Target sequence: MEYRLERGRSFVLVGMNFFGNPFQAAGAWDEDNEIGSLWKRLMAYLAEFPGAVEASPPGDPAWFEAHVMHPASAATGNYEVFIGAETRAPLEAPPAFVVKSLPARDYAVVSVEGADMAPGWEERLAADAVGRYGRALDRRWGLQRYDSRFTGLGDPGSTLEIWSPLAPGTEDGTAR

Starting nanobody (VHH) sequence: EVQLVESGGGLVQAGGSLRLSCVASGINFGLHLMAWYRQPPGNERDWVATILLGFIDYADSVKGRFTVSRDNAKNTLYLQMNSLEPEDTATYYCWDGYYRIWGQGTLVTVSS

Folding the sequences together gives this model.
């Protein structure tokens, strides 16, 4: 897999979230798991209220799925899943939406297909990123970036980007 | 300058299949929420399906019979309609949720 390094990226996103274990009730992969349901809820909202979330200017917009760990996530298996788009107007977000702010980080970024996301894919890609850059990850979140190349997990040639935040180094003046 | 043009409608017997196309011009719709709607004769427009990226949601009345797909290279959204029933008779419309525009529609008539 080919990785690239994106330096010093921060995000202000607007969208919807779910907190819980998205796989606990389903037991198996399907499009109706809690993450899939979150995407459908966003789609239903946007169909009713078009323009509630504006993507980036025409020509290069993207949608993001963030997985955000909370202090108890390791013990409970519960975490936040957020889906949304970048915004330059967070104070204009509709009441049904939340604003997610992610601090500046360097990201190890890789393009993957649906077959690359078999169970255990997060740990495998994390290990690859650490091995490539020799830096620990910030394990408090991960991002998936969807642009027009993503047409479905089952579609041949359909891709998305996995953005793995690297932990801030001592050169940033931040405590470890 | 942004335009959606549906095609592929026609007369088909019950149990048959049709594939509708929606060609977008003046836009790159790959990140837009897009939808199919239909308007039965003398009735209001009904939601059929919504697509955002590779995520798709269907109305219960068409689930399992209709499939939405897209071809980004052709800037085209598709609706594959199988196991058609007379109740599927309608003018079918493509909709772009970002620009809030409709196509002109394509008529599908399902005969018994």
């Amino acid at each position: 897999m080919e990785y690239r390094l994106e330096r010093g990226r921060s995000f202000v996103l607007v969208g919807m979230n779910f907190f819980g274990n998205p796989f606990q009730a389903a037991g198996a992969w399907d499009e109706d798991n809690e993450i899939g349901s979150l995407w459908k809820r966003l789609m239903a909202y946007l169909a009713e209220f078009p323009g509630a979330v504006e993507a980036s200017p025409p020509g290069d917009p993207a949608w993001f799925e963030a997985h955000v760990m909370h202090p108890a996530s390791a013990a409970t298996g519960n975490y936040e899943v957020f889906i949304g788009a970048e915004t330059r107007a967070p104070l204009e977000a509709p009441p049904a939406f939340v604003v997610k702010s992610l601090p500046a980080r360097d990201y190890a970024v890789v393009s993957v297909e649906g077959a690359d996301m078999a169970p255990g894919w997060e740990e495998r890609l994390a290990a690859d990123a650490v091995g490539r850059y020799g830096r620990a990850l910030d394990r408090r979140w991960g991002l998936q970036r969807y642009d027009s190349r993503f047409t479905g997990l089952g579609d041949p040639g359909s891709t998305l980007e996995i953005w793995s935040p690297l932990a801030p180094g001592t050169e940033d003046g931040t405590a470890r | 300058e942004v335009q959606l043009v549906e095609s592929g409608g026609g007369l088909v017997q019950a149990g048959g299949s049709l594939r509708l196309s929606c060609v977008a011009s003046g836009i790159n719709f790959g990140l837009h929420l897009m939808a199919w709607y239909r308007q039965p004769p003398g009735n209001e427009r009904d939601w059929v399906a919504t697509i955002l990226l590779g995520f798709i949601d269907y109305a219960d009345s068409v689930k399992g019979r209709f499939t939405v797909s897209r071809d980004n290279a052709k800037n085209t959204l598709y609706l594959q309609m199988n196991s058609l029933e007379p109740e599927d008779t309608a003018t079918y419309y493509c909709w772009d949720g970002y620009y809030r525009i409709w196509g002109q529609g394509t008529l599908v008539t399902v005969s018994s």

The target is an AraC effector-binding domain-containing protein from unclassified Spirochaetota. Its site spans a helix bearing W39, M43, L46 and A47, the strand residues W63 and Y146, and loops around P50, P61 and F150. Numbering runs sequentially along each chain, without an antibody scheme. All structures and outcomes here are computed, and none is confirmed by experiment.

## Round 1

What do L31A in CDR1 and Y98S in CDR3 do to the starting design?

Prediction: The modelled interaction gets stronger, and this becomes the baseline. The smaller A31 stays against target P61, trading D147 and a backbone hydrogen bond to W63 for D60 and S148. Binder position 98 has no steady contact either way, but neighbouring Y99 gains target P58. Less bulk may help the loops settle.

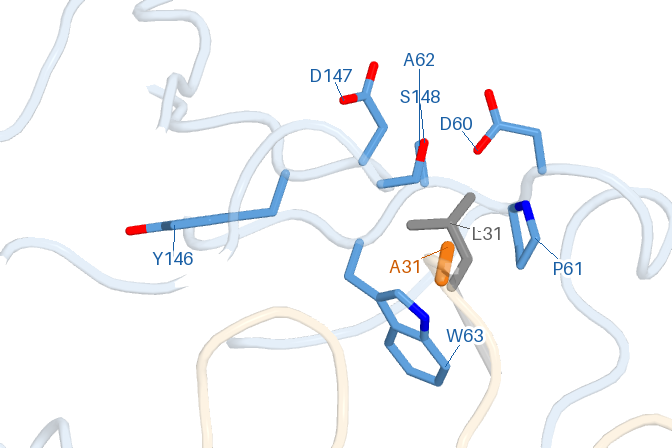
L31A near target P61, W63 and D147, with the old side chain gray, the new one orange and target residues blue. Only one of the repeated predictions is pictured each time, with dashes for its possible hydrogen bonds; only those that persist from model to model count as bonds in the text.

## Round 2

What follows from G54Q in CDR2 and G97D in CDR3?

Prediction: The pair comes out ahead and is kept. Q54 replaces glycine's backbone bond to target F150 with packing, and hydrogen-bonds to the target backbone at L153. D97 bonds to target G51, where glycine only grazed P50. Binder A31 regains its bond to target W63, and framework Y37 engages target A47 and P50, so the benefit may be spread widely.

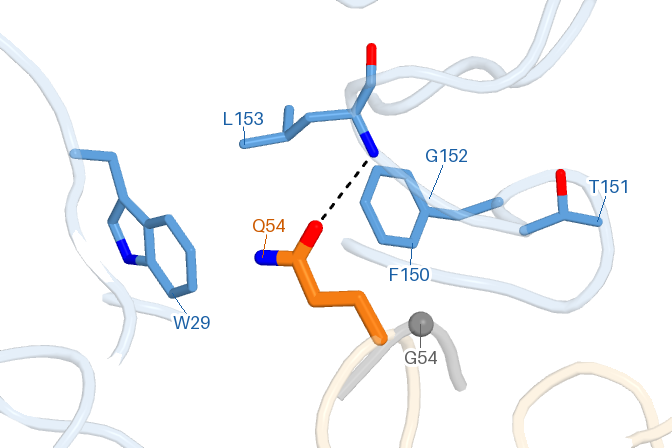
G54Q beside target F150 and L153.

## Round 3

How do G30F, A31I and L53I fare in CDR1 and CDR2?

Prediction: They score below the baseline. F30 and I31 add contacts, but I53 keeps only target F150, whereas leucine also met W39, W63 and Y146. Binder Q54 loses its contacts too. Isoleucine, branched nearer the backbone, may fit this aromatic cluster less well.

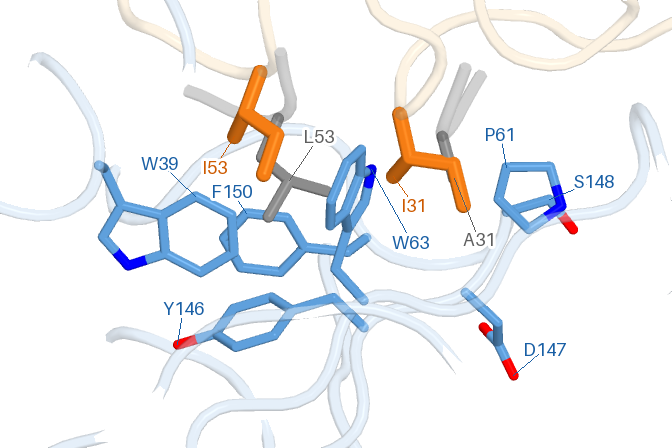
A31I and L53I among target W39, W63, Y146 and F150.

## Round 4

What happens with G30R, Q54R and I56T in those same loops?

Prediction: The result is a poorer predicted binder. R30 rests against target S148, but R54 gives up glutamine's hold on target F150 and L153. Binder position 56 remains peripheral. Neither arginine finds a salt bridge to offset the lost contacts.

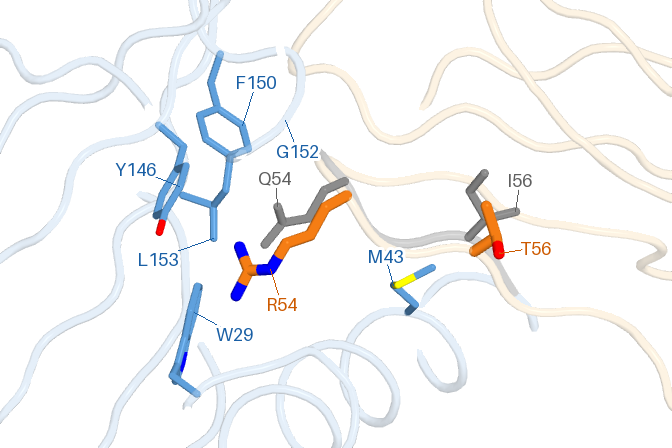
Q54R and I56T with target M43, F150 and L153.

## Round 5

Do G30T and F55Y make a difference?

Prediction: The design is about level with the baseline, which stays. In CDR2, Y55 covers target G36, W39 and M43 just as phenylalanine does, suggesting room for the hydroxyl. T30 gains target S148, while binder Q54 loses its bond to target L153.

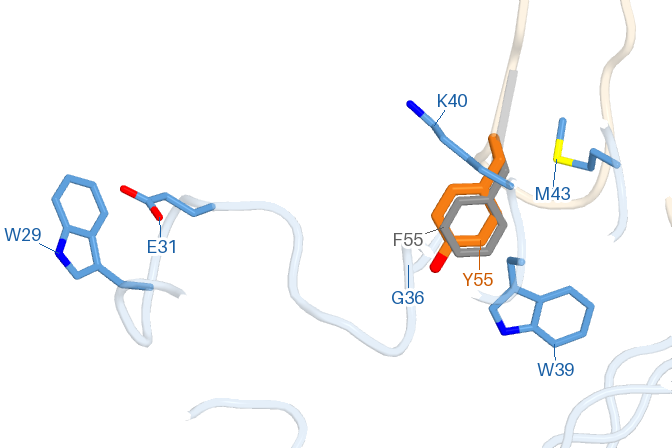
F55Y against target G36, W39 and M43.

## Round 6

What comes of N28T in CDR1 with T50V and I51V in CDR2?

Prediction: This is a better predicted binder, and all three carry forward. V50 swaps threonine's hydroxyl for a methyl and extends from target M43 to A47, plausibly suiting this nonpolar helix face. Framework W47 also gains target A44 and a hydrogen bond to E48, although binder Q54 loses its bond to target L153. Binder positions 28 and 51 make little contact before or after, but indirect contributions remain possible.

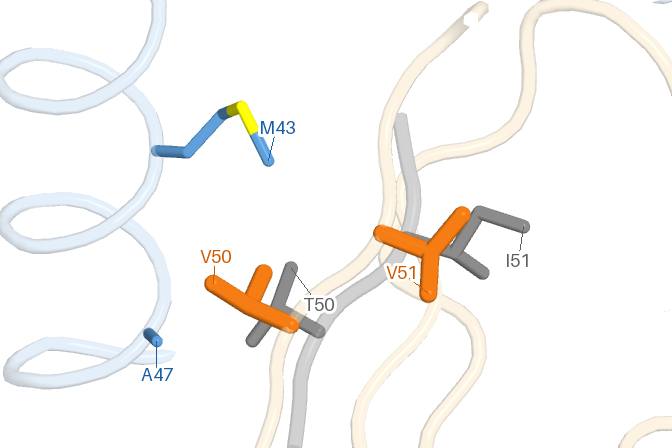
T50V and I51V near target M43 and A47.

## Round 7

How does CDR3 respond to W95F, D97N and S98W?

Prediction: The modelled interaction gets weaker. F95 retains target P50, N97 moves its hydrogen bonding from target G51 to L46 and P50, and W98 reaches beyond target P61 to A55 and G59. However, binder H32 and Y99 lose contacts with target G59, and binder R100 loses packing against target E54. The bulky tryptophan may displace its neighbours.

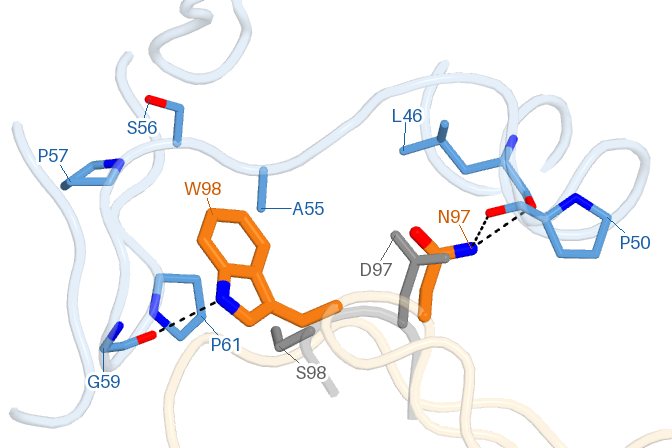
S98W and D97N near target L46, P50, G59 and P61.

## Round 8

What is the effect of L33N in CDR1 with F55W in CDR2?

Prediction: The design falls far behind, and its pose shifts. Leucine lay against target M43 and L46, whereas polar N33 makes only glancing contacts. W55 leaves target E31 and M43 and picks up I35. Binder A31 and H32 lose their hydrogen bonds. Lost hydrophobic packing, a larger ring, or both may unseat the nanobody.

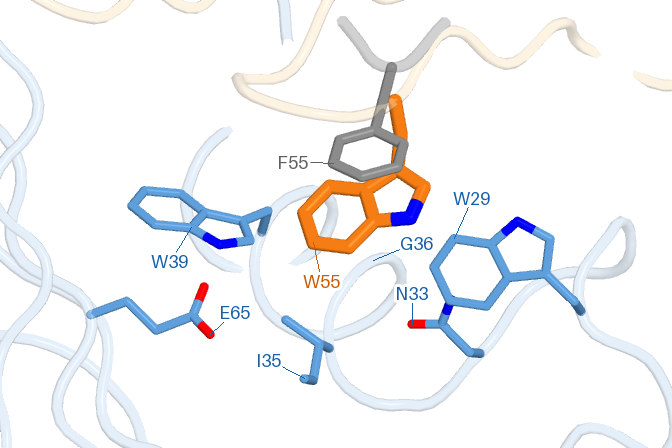
F55W near target I35, G36 and W39, with the old binder laid onto the new pose.

## Round 9

What about L33F, V50M and W95L, one in each CDR?

Prediction: Together they are expected to hurt. F33 adds target A47, M50 trades target A47 for A44, and L95 stays on target P50. Framework W47 loses target A44 and its bond to E48. All three remain hydrophobic, so shape is the likelier problem.

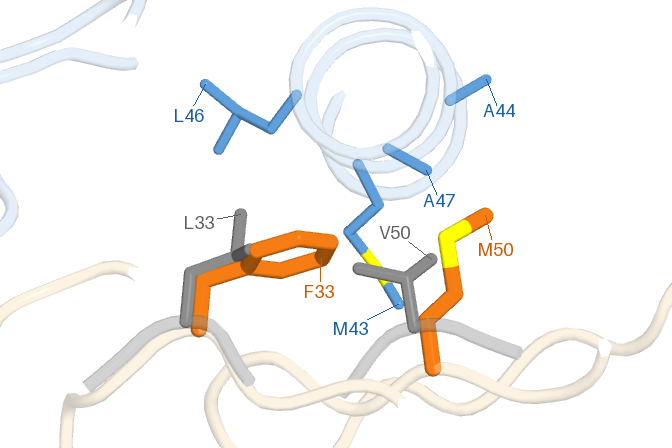
L33F and V50M along target M43, A44, L46 and A47.

## Round 10

Where do F55L in CDR2 and R100K in CDR3 leave the design?

Prediction: It scores about the same, and the baseline stands. L55 loses target E31 and G36 but retains W39 and M43. K100 gives up arginine's salt bridge to target E54 and bonds to the backbone at V53 instead of G51. The bridge seems dispensable, though a new bond from binder S98 to target G59 may compensate.

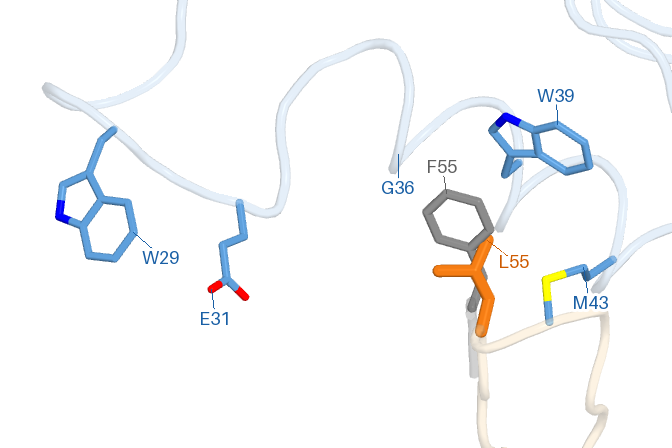
F55L beside target W39 and M43.

## Round 11

What if CDR1 takes G30Y and L33W?

Prediction: Little changes, and neither is kept. Y30 reaches target T151, which glycine did not. W33 leaves target M43 but holds L46 and adds A47, P50 and W63, so a large ring can fit here. Binder Y99 loses target G59, perhaps cancelling the gains.

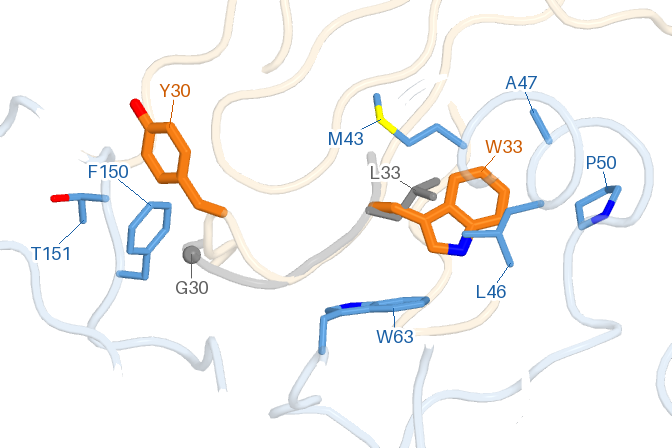
L33W and G30Y with target L46, P50, W63 and T151.

## Round 12

How do A31L, F55I and R100Y work together?

Prediction: The modelled interaction gets much weaker. L31 leaves target P61 for Y146, S148 and F150, while I55 exchanges target E31 and G36 for K40. Y100 loses the salt bridge to target E54, yet makes the same contacts as the tolerated lysine. The contacts do not readily explain so large a drop.

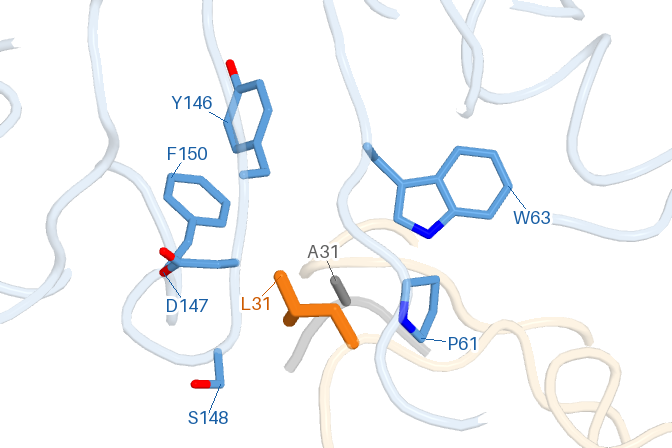
A31L among target P61, W63, Y146 and D147.

## Round 13

What do L52I in CDR2 and Y99L in CDR3 change?

Prediction: The pair comes out behind. I52 still meets target W39, M43 and W63, but binder L33 loses target M43. L99 touches target G59 without tyrosine's hydrogen bond. Either the altered branching or the missing bond could be responsible.

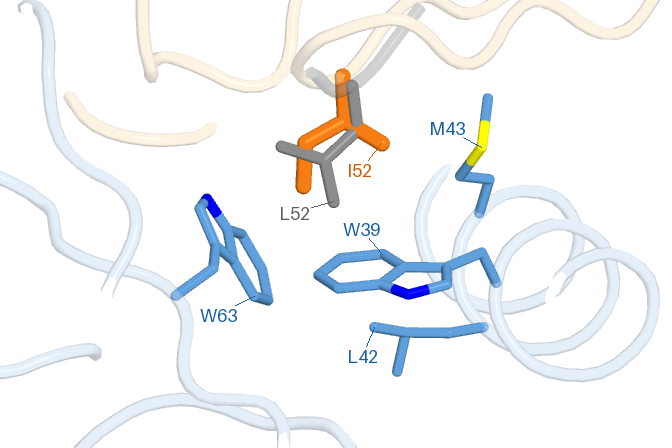
L52I against target W39, M43 and W63.

## Round 14

How does the design fare with L33T and W95Y?

Prediction: It scores below the baseline. The shorter, more polar T33 keeps target L46 but loses M43. Y95 holds target P50 and adds a bond to G51, while binder H32 loses its bond to target G59. Thinner coverage of the helix may outweigh the new bond.

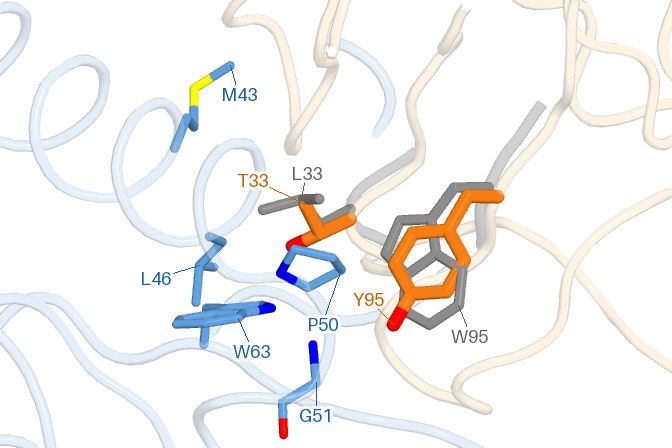
L33T and W95Y near target M43, L46, P50 and G51.

## Round 15

What happens when CDR2 takes L52S and F55Q?

Prediction: It is a far poorer predicted binder. S52 keeps target M43 but loses W39 and W63. Q55 puts a polar amide where phenylalanine covered target W39 and M43. Binder A31 and H32 also lose their bonds to target W63 and G59. Polar side chains probably serve this hydrophobic patch badly.

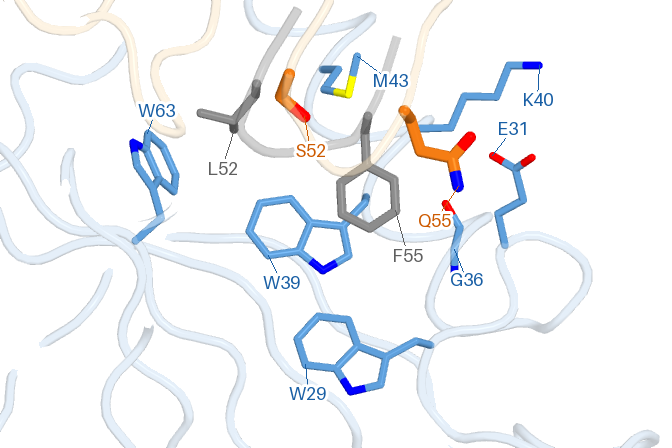
F55Q and L52S by target G36, W39, M43 and W63.

## Round 16

What results from V50F and R100H?

Prediction: The design scores far below the baseline. F50 meets target M43 and A47 as valine does, but binder L33 and W47 lose helix contacts, suggesting crowding. H100 still touches target G51, without arginine's hydrogen bond there or its salt bridge to target E54.

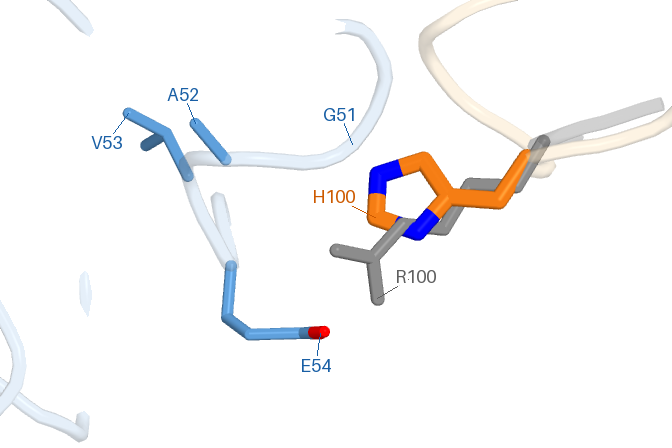
R100H beside target G51 and E54.

## The resulting design

The best design comes from round 6 and scores far above the start, with a confidently predicted interface. It carries N28T, L31A, T50V, I51V, G54Q, G97D and Y98S.

Final sequence: EVQLVESGGGLVQAGGSLRLSCVASGITFGAHLMAWYRQPPGNERDWVAVVLLQFIDYADSVKGRFTVSRDNAKNTLYLQMNSLEPEDTATYYCWDDSYRIWGQGTLVTVSS

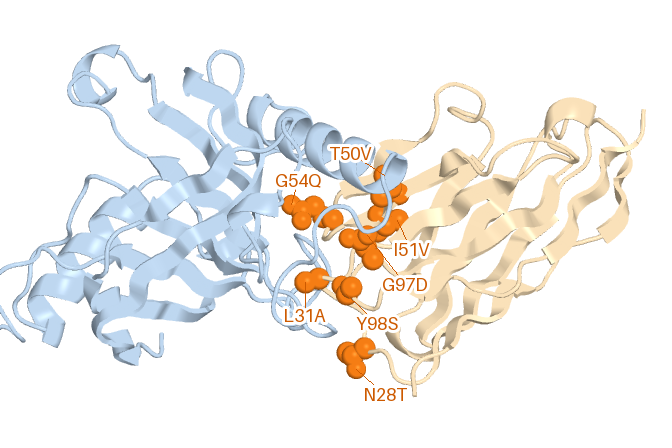
The final complex, with the target pale blue, the binder pale orange and side chains that differ from the start as orange spheres.

## What does this target want from a binder?

The predictions favor a hydrophobic centre: binder L33, V50, L52 and F55 around target M43, with binder L53 against target W39, Y146 and F150. Tryptophan appears tolerable at binder position 33, as do tyrosine and leucine at 55. Framework Y37 and W47 extend coverage of the helix, and binder W95 covers target P50.

Around that centre, they favor a small residue at binder position 31, Q54 against target F150, and hydrogen bonds to the target backbone: binder H32 and Y99 to target G59, and binder D97 and R100 to target G51. Lysine appears acceptable at 100.

Substitutions are always tested in groups, so individual preferences remain inferences. On that basis, the predictions argue against small polar residues at binder positions 33 and 52, glutamine or tryptophan at 55, isoleucine at 52, 53 or 55, added bulk at 31 or 50, and aromatic rings at 100.